# Shaping a nanobody interface on a DUF2019 protein

A helical phenylalanine, touched by five side chains of the starting nanobody, marks the binding site on the DUF2019 domain-containing protein of *Butyricimonas virosa*. All structures and binding outcomes described here are computed rather than measured.

Target sequence: MRKIKNVEDALILFESNVDIIHECSKSGNYRKGNRAYDHVETIVKYLLENNAIESLKTFYESSDLYLRLSAAVYLAPLDSENCYKIIKEIMDADEGWASFDAKYTLKEWSKLSDPKVYDRILAK

Starting nanobody: QVKLQESGGGLVQPGESLTLSCAVSVRDEDIQVAGWYRQAPGKQREMVASIYEVGFTLYLDSVKGRFTVSRDNTKNTVKLQMNSLKPEDTAIYYCNASEKEVRPRIYYWGQGTQVTVSS

The two are predicted to dock like this:
Amino acid sequence: MRKIKNVEDALILFESNVDIIHECSKSGNYRKGNRAYDHVETIVKYLLENNAIESLKTFYESSDLYLRLSAAVYLAPLDSENCYKIIKEIMDADEGWASFDAKYTLKEWSKLSDPKVYDRILAK
Amino acid sequence: QVKLQESGGGLVQPGESLTLSCAVSVRDEDIQVAGWYRQAPGKQREMVASIYEVGFTLYLDSVKGRFTVSRDNTKNTVKLQMNSLKPEDTAIYYCNASEKEVRPRIYYWGQGTQVTVSS
Repeated sequence: MRKIKNVEDALILFESNVDIIHECSKSGNYRKGNRAYDHVETIVKYLLENNAIESLKTFYESSDLYLRLSAAVYLAPLDSENCYKIIKEIMDADEGWASFDAKYTLKEWSKLSDPKVYDRILAK
Repeated sequence: QVKLQESGGGLVQPGESLTLSCAVSVRDEDIQVAGWYRQAPGKQREMVASIYEVGFTLYLDSVKGRFTVSRDNTKNTVKLQMNSLKPEDTAIYYCNASEKEVRPRIYYWGQGTQVTVSS
């Protein structure tokens, strides 16, 4: 992944790599999907280091359900009530991979919403 | 270590049924999501069915209503019931499973089993 220039660039890269993850889930291209997942965690680390993680909130209202889900996942340690609601709405939409992944995510909610998730990402 | 073994493939006539089975062998791991993918000659691999738990499934649109994915009560076996088979369903069918984590991204794959529907 290329060097992140600023927060706006980080958001563009976040959206691009989330789309790759979504497509790879459908095709079973797990190597490409895993690389895109690692890129997303690098982007989130950048946002945390620059005190800009809340910039991901711009995706809360996206018409792209998988992008909304992904943003809510990484905001959960900070914004747990809103993220839970967003993810539950995606689950209840019952539409494709995004809804399937949302159901799985809510089963893991205590791990997802733990503030220590950010410590793990920053330690990378 | 996770091991997956498919069985139940074969040669059938259009309109017939097959049941694919996948034995999932785990030592100390929770397998949370399992499913079936297929790959026809010259085509990309595609998801056919995924299952998290009973009643929690996802299907490829072209197989909806004809195929049913299920997990055994033991959770060590994943099955794909394939009804009303068509020549277009001819492919190698792969079982897959993912480990428990925040997001399922580590996948284990079987060797595949051939399903051939006569044209």

Numbering runs sequentially along each chain, not by an antibody scheme. The phenylalanine is target Phe100, which sits with Trp97 and Tyr104 in an aromatic patch facing the binder's CDR1 and CDR2 loops. CDR3 and the framework reach a second region, spanning target Ser25 to Asp38. Every substitution is in the binder, and each round starts from the best design so far.

## CDR3 and the edges of the aromatic patch

Round 1 tests Glu53Tyr/Glu99Asp/Pro104Val/Arg105Lys. Binder Glu53 and Arg105 form salt bridges with target Lys107 and Asp38, Pro104 rests on target Tyr104, and Glu99 has no steady partner. Predicted affinity is much lower. No reliable pose emerges, so the cause is unclear, although losing the Glu53 charge pair may contribute.

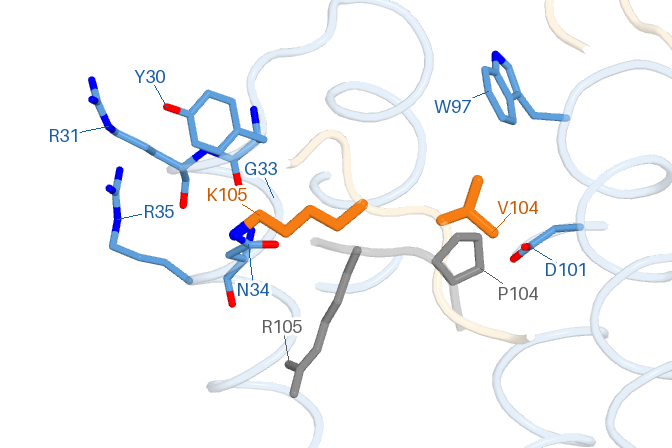
Arg105Lys and Pro104Val overlaid on the earlier pose, with old side chains gray, new ones orange, and target residues including Tyr30, Asn34 and Asp101 blue. Each close-up shows one of several predicted models, with close polar atoms joined by dashes; the text goes by what most predictions agree on, which may be fewer bonds.

Round 2 introduces Gln32Leu/Leu58Asn/Lys100Asn/Arg105Tyr. Gln32 touches target Tyr104, Leu58 covers target Gly96, Trp97 and Phe100, Lys100 grazes target Glu108, and Arg105 meets target Tyr37 and Asp38. The modelled interaction gets far weaker. The binder cannot be placed with confidence, perhaps because a hydrophobic contact and a salt bridge go together.

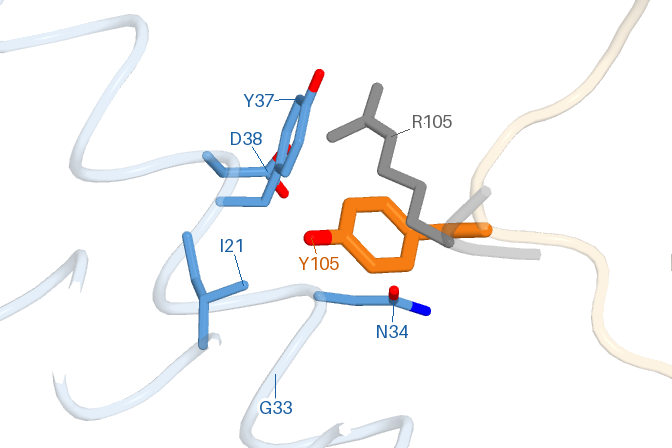
Arg105Tyr overlaid on the earlier pose, near target Asn34, Tyr37 and Asp38.

Round 3 makes Phe56Ser/Pro104Tyr/Arg105Lys/Tyr107Gly. Phe56 lies against target Phe100 and Lys103, Pro104 against target Tyr104, Arg105 against target Tyr37 and Asp38, and Tyr107 against target Tyr30. The set is predicted to be helpful and is kept. Binder Tyr104 now contacts target Asn34 and Tyr37, while Lys105 leans on target Tyr30 and hydrogen-bonds to Ser25 and Asn34. Binder Arg45 gains hydrogen bonds to the target backbone at Ser27 and Gly28, and binder Asn96 gains one to Tyr30. Ser56 and Gly107 make little contact, but their small size may let the binder settle differently.

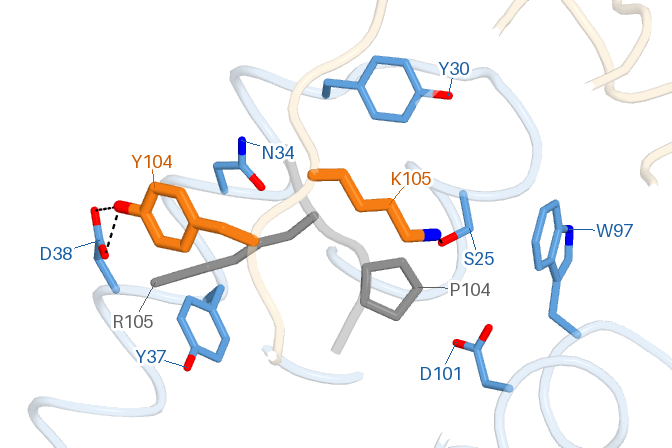
Arg105Lys and Pro104Tyr beside target Ser25, Tyr30, Asn34 and Tyr37.

## CDR2 over target Phe100

Round 4 tries Ile51Ser/Ser56Pro/Leu58Phe/Tyr104Leu. Ile51 and Ser56 skim target Phe100, Leu58 sits on the aromatic patch, and binder Tyr104 contacts target Asn34 and Tyr37. These changes are expected to reduce affinity sharply. Without a dependable pose, contacts cannot explain the loss.

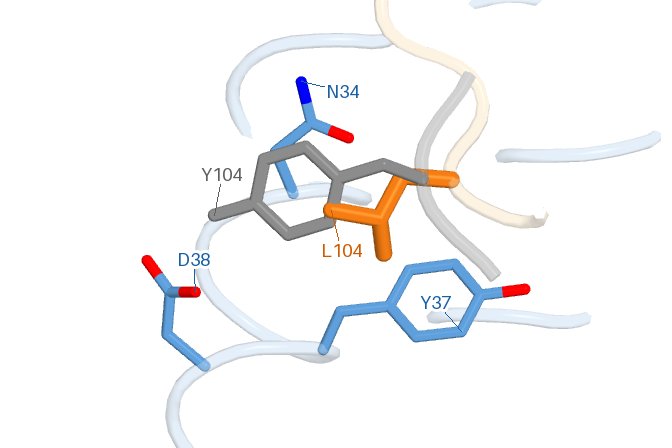
Tyr104Leu beside target Asn34, Tyr37 and Asp38.

Round 5 pairs Tyr52Pro/Ser56Gly. Tyr52 spans target Phe100, Tyr104 and Lys107, while Ser56 brushes Phe100 and Lys103. The pair is predicted to be very harmful. The pose is uncertain; since proline restricts a backbone and glycine loosens it, CDR2 may lose its shape.

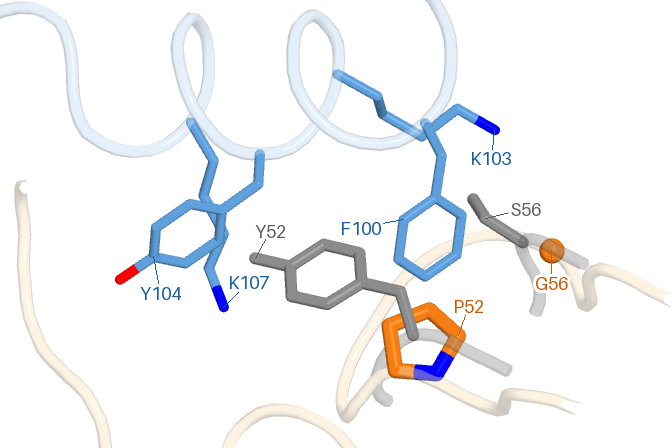
Tyr52Pro and Ser56Gly with target Phe100, Lys103, Tyr104 and Lys107.

## Around target Tyr30

Round 6 tests Arg103Lys/Lys105Pro. Arg103 lies on target Tyr37, and Lys105 engages target Ser25, Tyr30 and Asn34. Predicted affinity is far lower. Lys103 preserves its predecessor's contact, but Pro105 retains only the backbone hydrogen bond to Asn34. The bonds from binder Arg45 and Asn96 also vanish, suggesting that the surrounding network is disturbed.

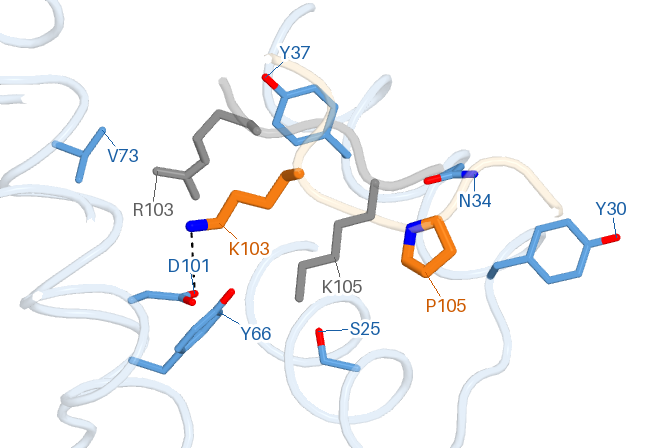
Arg103Lys and Lys105Pro near target Ser25, Tyr30, Asn34 and Tyr37.

Round 7 makes Ser98Val, replacing a serine that only just reaches target Tyr30. The modelled interaction gets stronger, and the substitution is carried forward. Val98 presses against the tyrosine, probably because its branched hydrocarbon offers the ring more nonpolar surface.

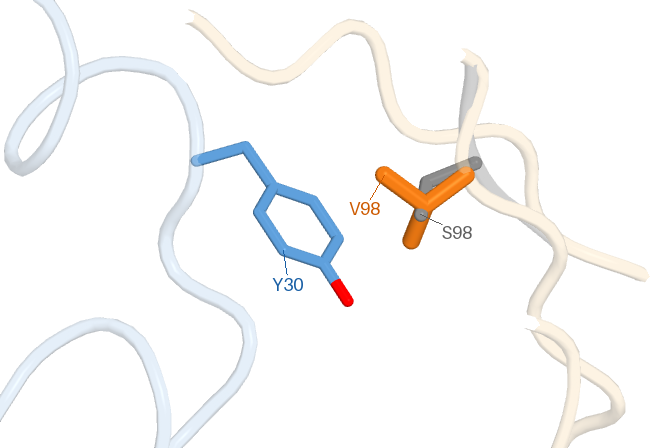
Ser98Val beside target Tyr30.

Round 8 combines Ser56Ala/Leu58Pro/Tyr104Phe/Gly107Ala. Ser56 and Gly107 lightly touch target Phe100 and Tyr30 respectively, Leu58 covers the aromatic patch, and binder Tyr104 meets target Asn34 and Tyr37. The combination is expected to reduce affinity greatly. No trustworthy pose results, though proline could plausibly distort the strand at position 58.

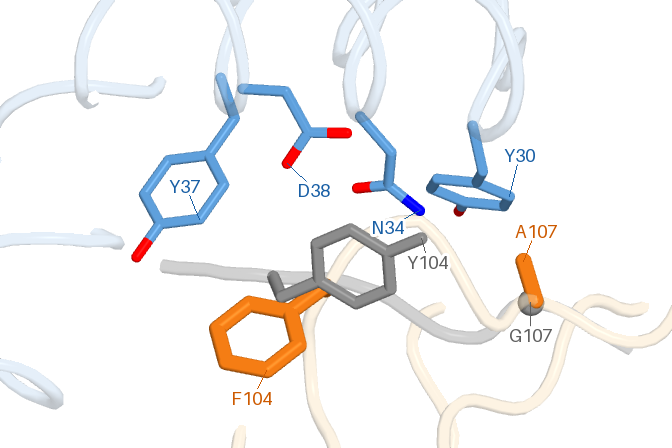
Tyr104Phe and Gly107Ala overlaid on the earlier pose, with target Tyr30, Asn34, Tyr37 and Asp38.

## The aromatic patch and the target Tyr37 helix

Round 9 introduces Tyr52Leu/Arg103Gly. Tyr52 contacts target Phe100, Tyr104 and Lys107, and Arg103 contacts target Tyr37. Predicted affinity is higher, so both substitutions stay. Leu52 keeps the two aromatic partners, Gly103 makes only faint contact, and binder Glu101 moves against target Phe100 and the like-charged Asp101. These contacts do not clearly explain the gain; a more flexible CDR3 is one possibility.

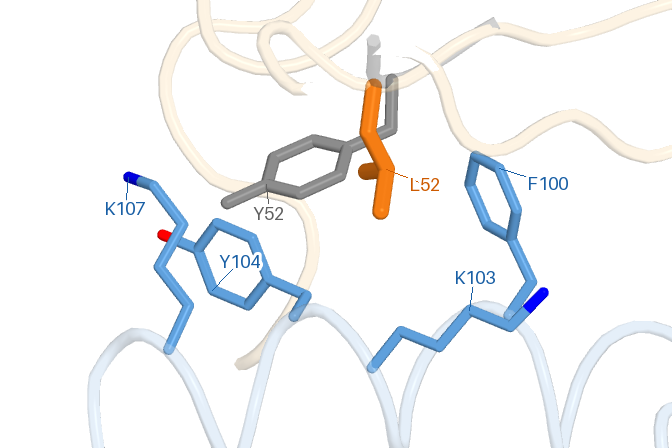
Tyr52Leu with target Phe100, Lys103, Tyr104 and Lys107.

Round 10 tests Val33Gln, at a valine resting on target Phe100. It is predicted to be harmless but offers no clear gain, and is not kept. Gln33 holds the same contact. Binder Tyr104 gains a hydrogen bond to target Asp38 while binder Glu101 loses its contacts, so the rearrangements may cancel.

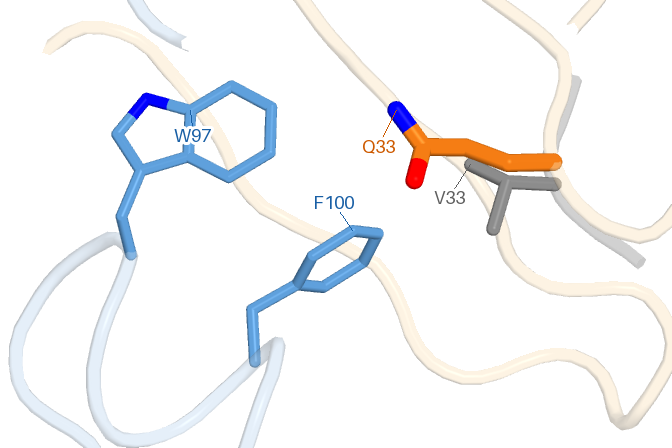
Val33Gln beside target Trp97 and Phe100.

Round 11 makes Ile51Tyr/Val98Ile/Gly103Asp/Tyr104Ala. Ile51 grazes target Phe100, Val98 contacts target Tyr30, and binder Gly103 and Tyr104 face target Asn34 and Tyr37. The modelled interaction gets much weaker. There is no reliable pose, but alanine presumably cannot cover the helix as tyrosine does.

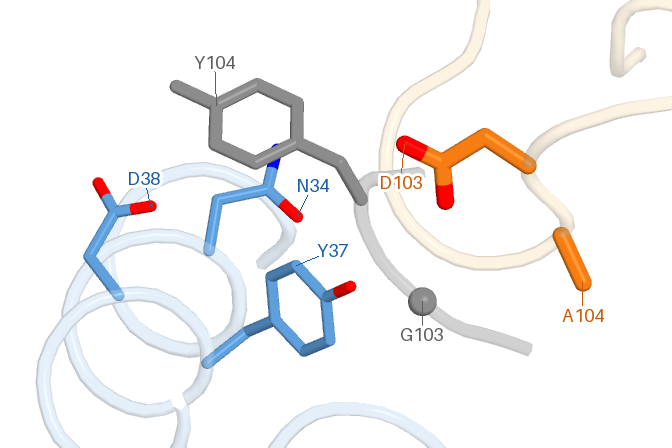
Tyr104Ala and Gly103Asp overlaid on the earlier pose, near target Asn34, Tyr37 and Asp38.

Round 12 tries Ser56Thr/Leu58Glu/Asn96Arg/Tyr104Asn. Ser56 touches target Lys103, Leu58 covers the aromatic patch, Asn96 hydrogen-bonds to target Tyr30, and binder Tyr104 lies on target Asn34 and Tyr37. The set is predicted to be strongly harmful. The binder docks differently: Glu58 pairs with target Lys103 and Lys107, Arg96 pairs with target Asp101, and Asn104 moves to target Tyr104 and Glu108. The new salt bridges apparently cannot replace the original packing.

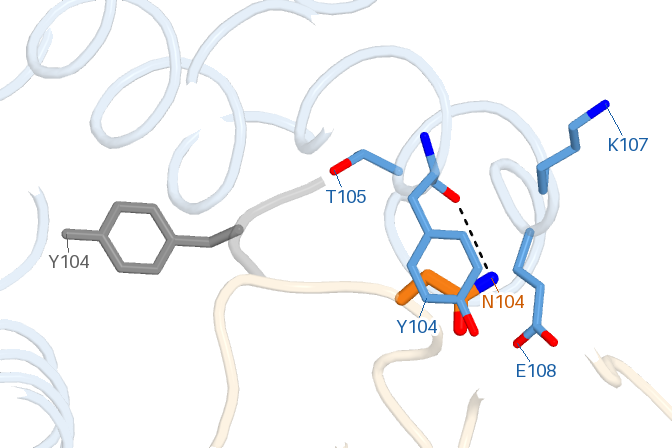
Tyr104Asn near target Tyr104, Thr105 and Glu108, with the old binder overlaid on the new pose.

Round 13 tests Gly103Met, where glycine brushes target Asn34 and Tyr37. Predicted affinity is lower. Met103 reaches target Tyr37 and Tyr74, while contacts shift elsewhere and binder Val54 leaves target Lys107. The loop may benefit more from glycine's freedom than from added packing.

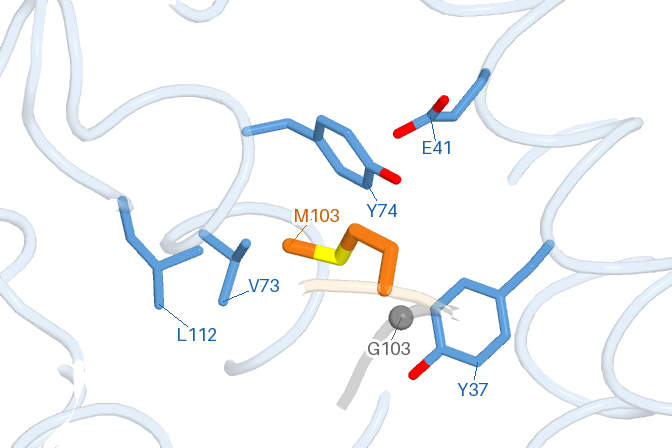
Gly103Met near target Tyr37, Val73 and Tyr74.

Round 14 combines Val33Gln/Glu53Thr/Lys100Tyr/Ile106Tyr. Val33 rests on target Phe100, Glu53 and Lys100 skim target Lys107 and Tyr104 respectively, and Ile106 has no steady partner. The set is expected to enhance affinity and becomes the best design so far. Gln33 contacts target Trp97 and Phe100, Tyr100 lies against target Tyr104, and Thr53 and Tyr106 touch little or nothing. Binder Tyr37 and Tyr104 gain hydrogen bonds to target Tyr30 and Asp38. Since Val33Gln alone is neutral, the gain likely needs another change, perhaps the new aromatic pairing.

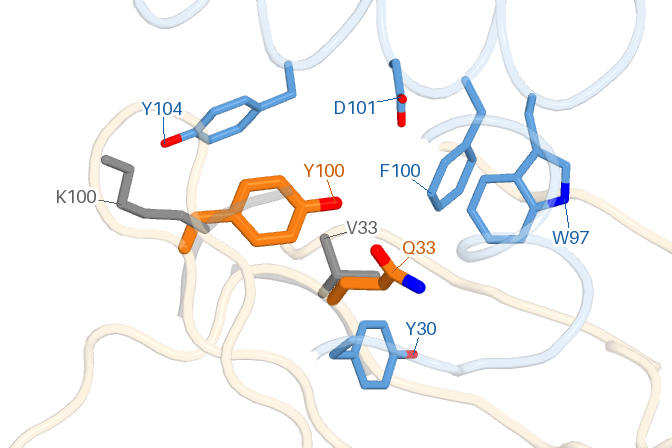
Val33Gln and Lys100Tyr with target Trp97, Phe100 and Tyr104.

Round 15 introduces Glu29Ser/Ala34Met/Gly103Arg/Tyr104Arg. Glu29 and Ala34 lack steady contacts, Gly103 hydrogen-bonds through its backbone to target Tyr37, and binder Tyr104 engages target Asn34, Tyr37 and Asp38. The modelled interaction gets weaker. Arg103 reaches target Tyr37, Val73 and Tyr74, while Arg104 forms a salt bridge with Asp38 but loses Tyr37. That charge pair may not repay the loss of ring packing and loop flexibility.

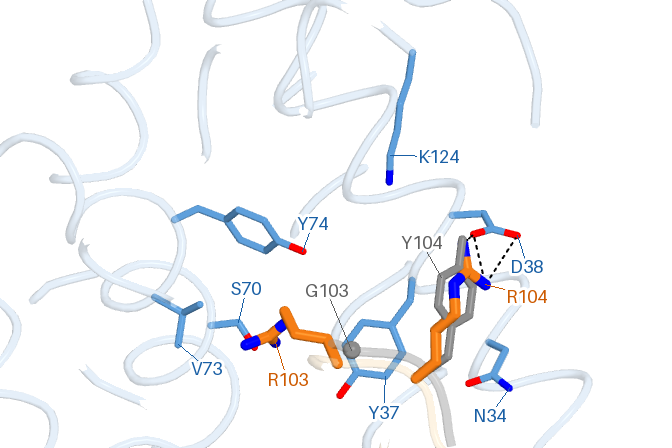
Tyr104Arg and Gly103Arg near target Asn34, Tyr37, Asp38 and Tyr74.

Round 16 makes Leu58Trp/Lys105Ile. Leu58 covers target Gly96, Trp97 and Phe100, while Lys105 contacts target Tyr30 and Asn34 and by now forms a salt bridge with Asp101. Predicted affinity is much lower. Both new residues keep their packing partners, but the salt bridge disappears, and binder Gln33 and Val98 lose target Trp97 and Tyr30 respectively. Lost charge, excess bulk or both could be responsible.

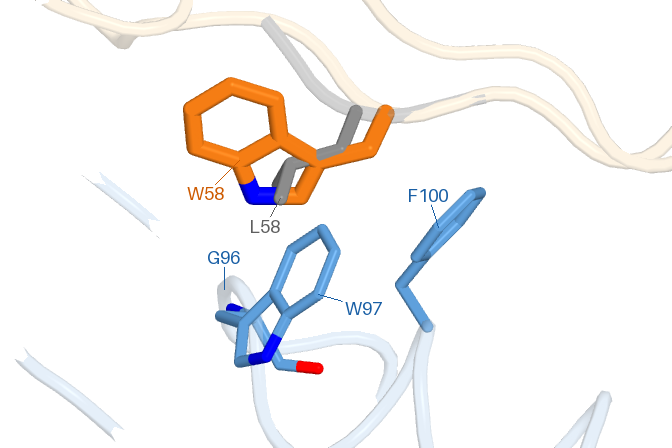
Leu58Trp beside target Gly96, Trp97 and Phe100.

## The interface as a whole

The best design overall comes from round 14 and includes the substitutions of rounds 3, 7 and 9. Its predicted affinity is far higher than the starting nanobody's, and its interface is modelled with confidence.

Final nanobody: QVKLQESGGGLVQPGESLTLSCAVSVRDEDIQQAGWYRQAPGKQREMVASILTVGSTLYLDSVKGRFTVSRDNTKNTVKLQMNSLKPEDTAIYYCNAVEYEVGYKYGYWGQGTQVTVSS

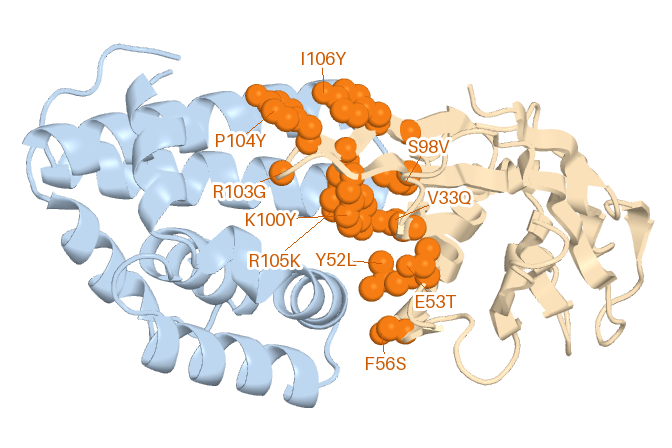
The final complex, with the target pale blue, the binder pale orange, and side chains that differ from the start as orange spheres.

The predictions favor a binder that covers the target's aromatic rings and supports that packing with polar bonds. Binder Leu58, Leu52 and Gln33 cover the Trp97 and Phe100 patch, with valine also acceptable at 33, and binder Tyr100 meets target Tyr104. Target Tyr30 favors nonpolar valine over serine at binder position 98, the only gain traced to a single substitution. Binder Asn96 and framework Tyr37, Arg45, Met47 and Trp109 hold Tyr30 and the stretch preceding it.

In CDR3, the favored pattern is glycine at 103, a tyrosine at 104 that both packs and hydrogen-bonds, and a lysine at 105 that lies along target Tyr30 and pairs with Asp101. The predictions argue against bulk at 103, proline in CDR2 or at 105, and replacing binder Leu58 or Tyr104. Apart from Gly103Met, these warnings come from grouped substitutions, so each residue's share remains uncertain.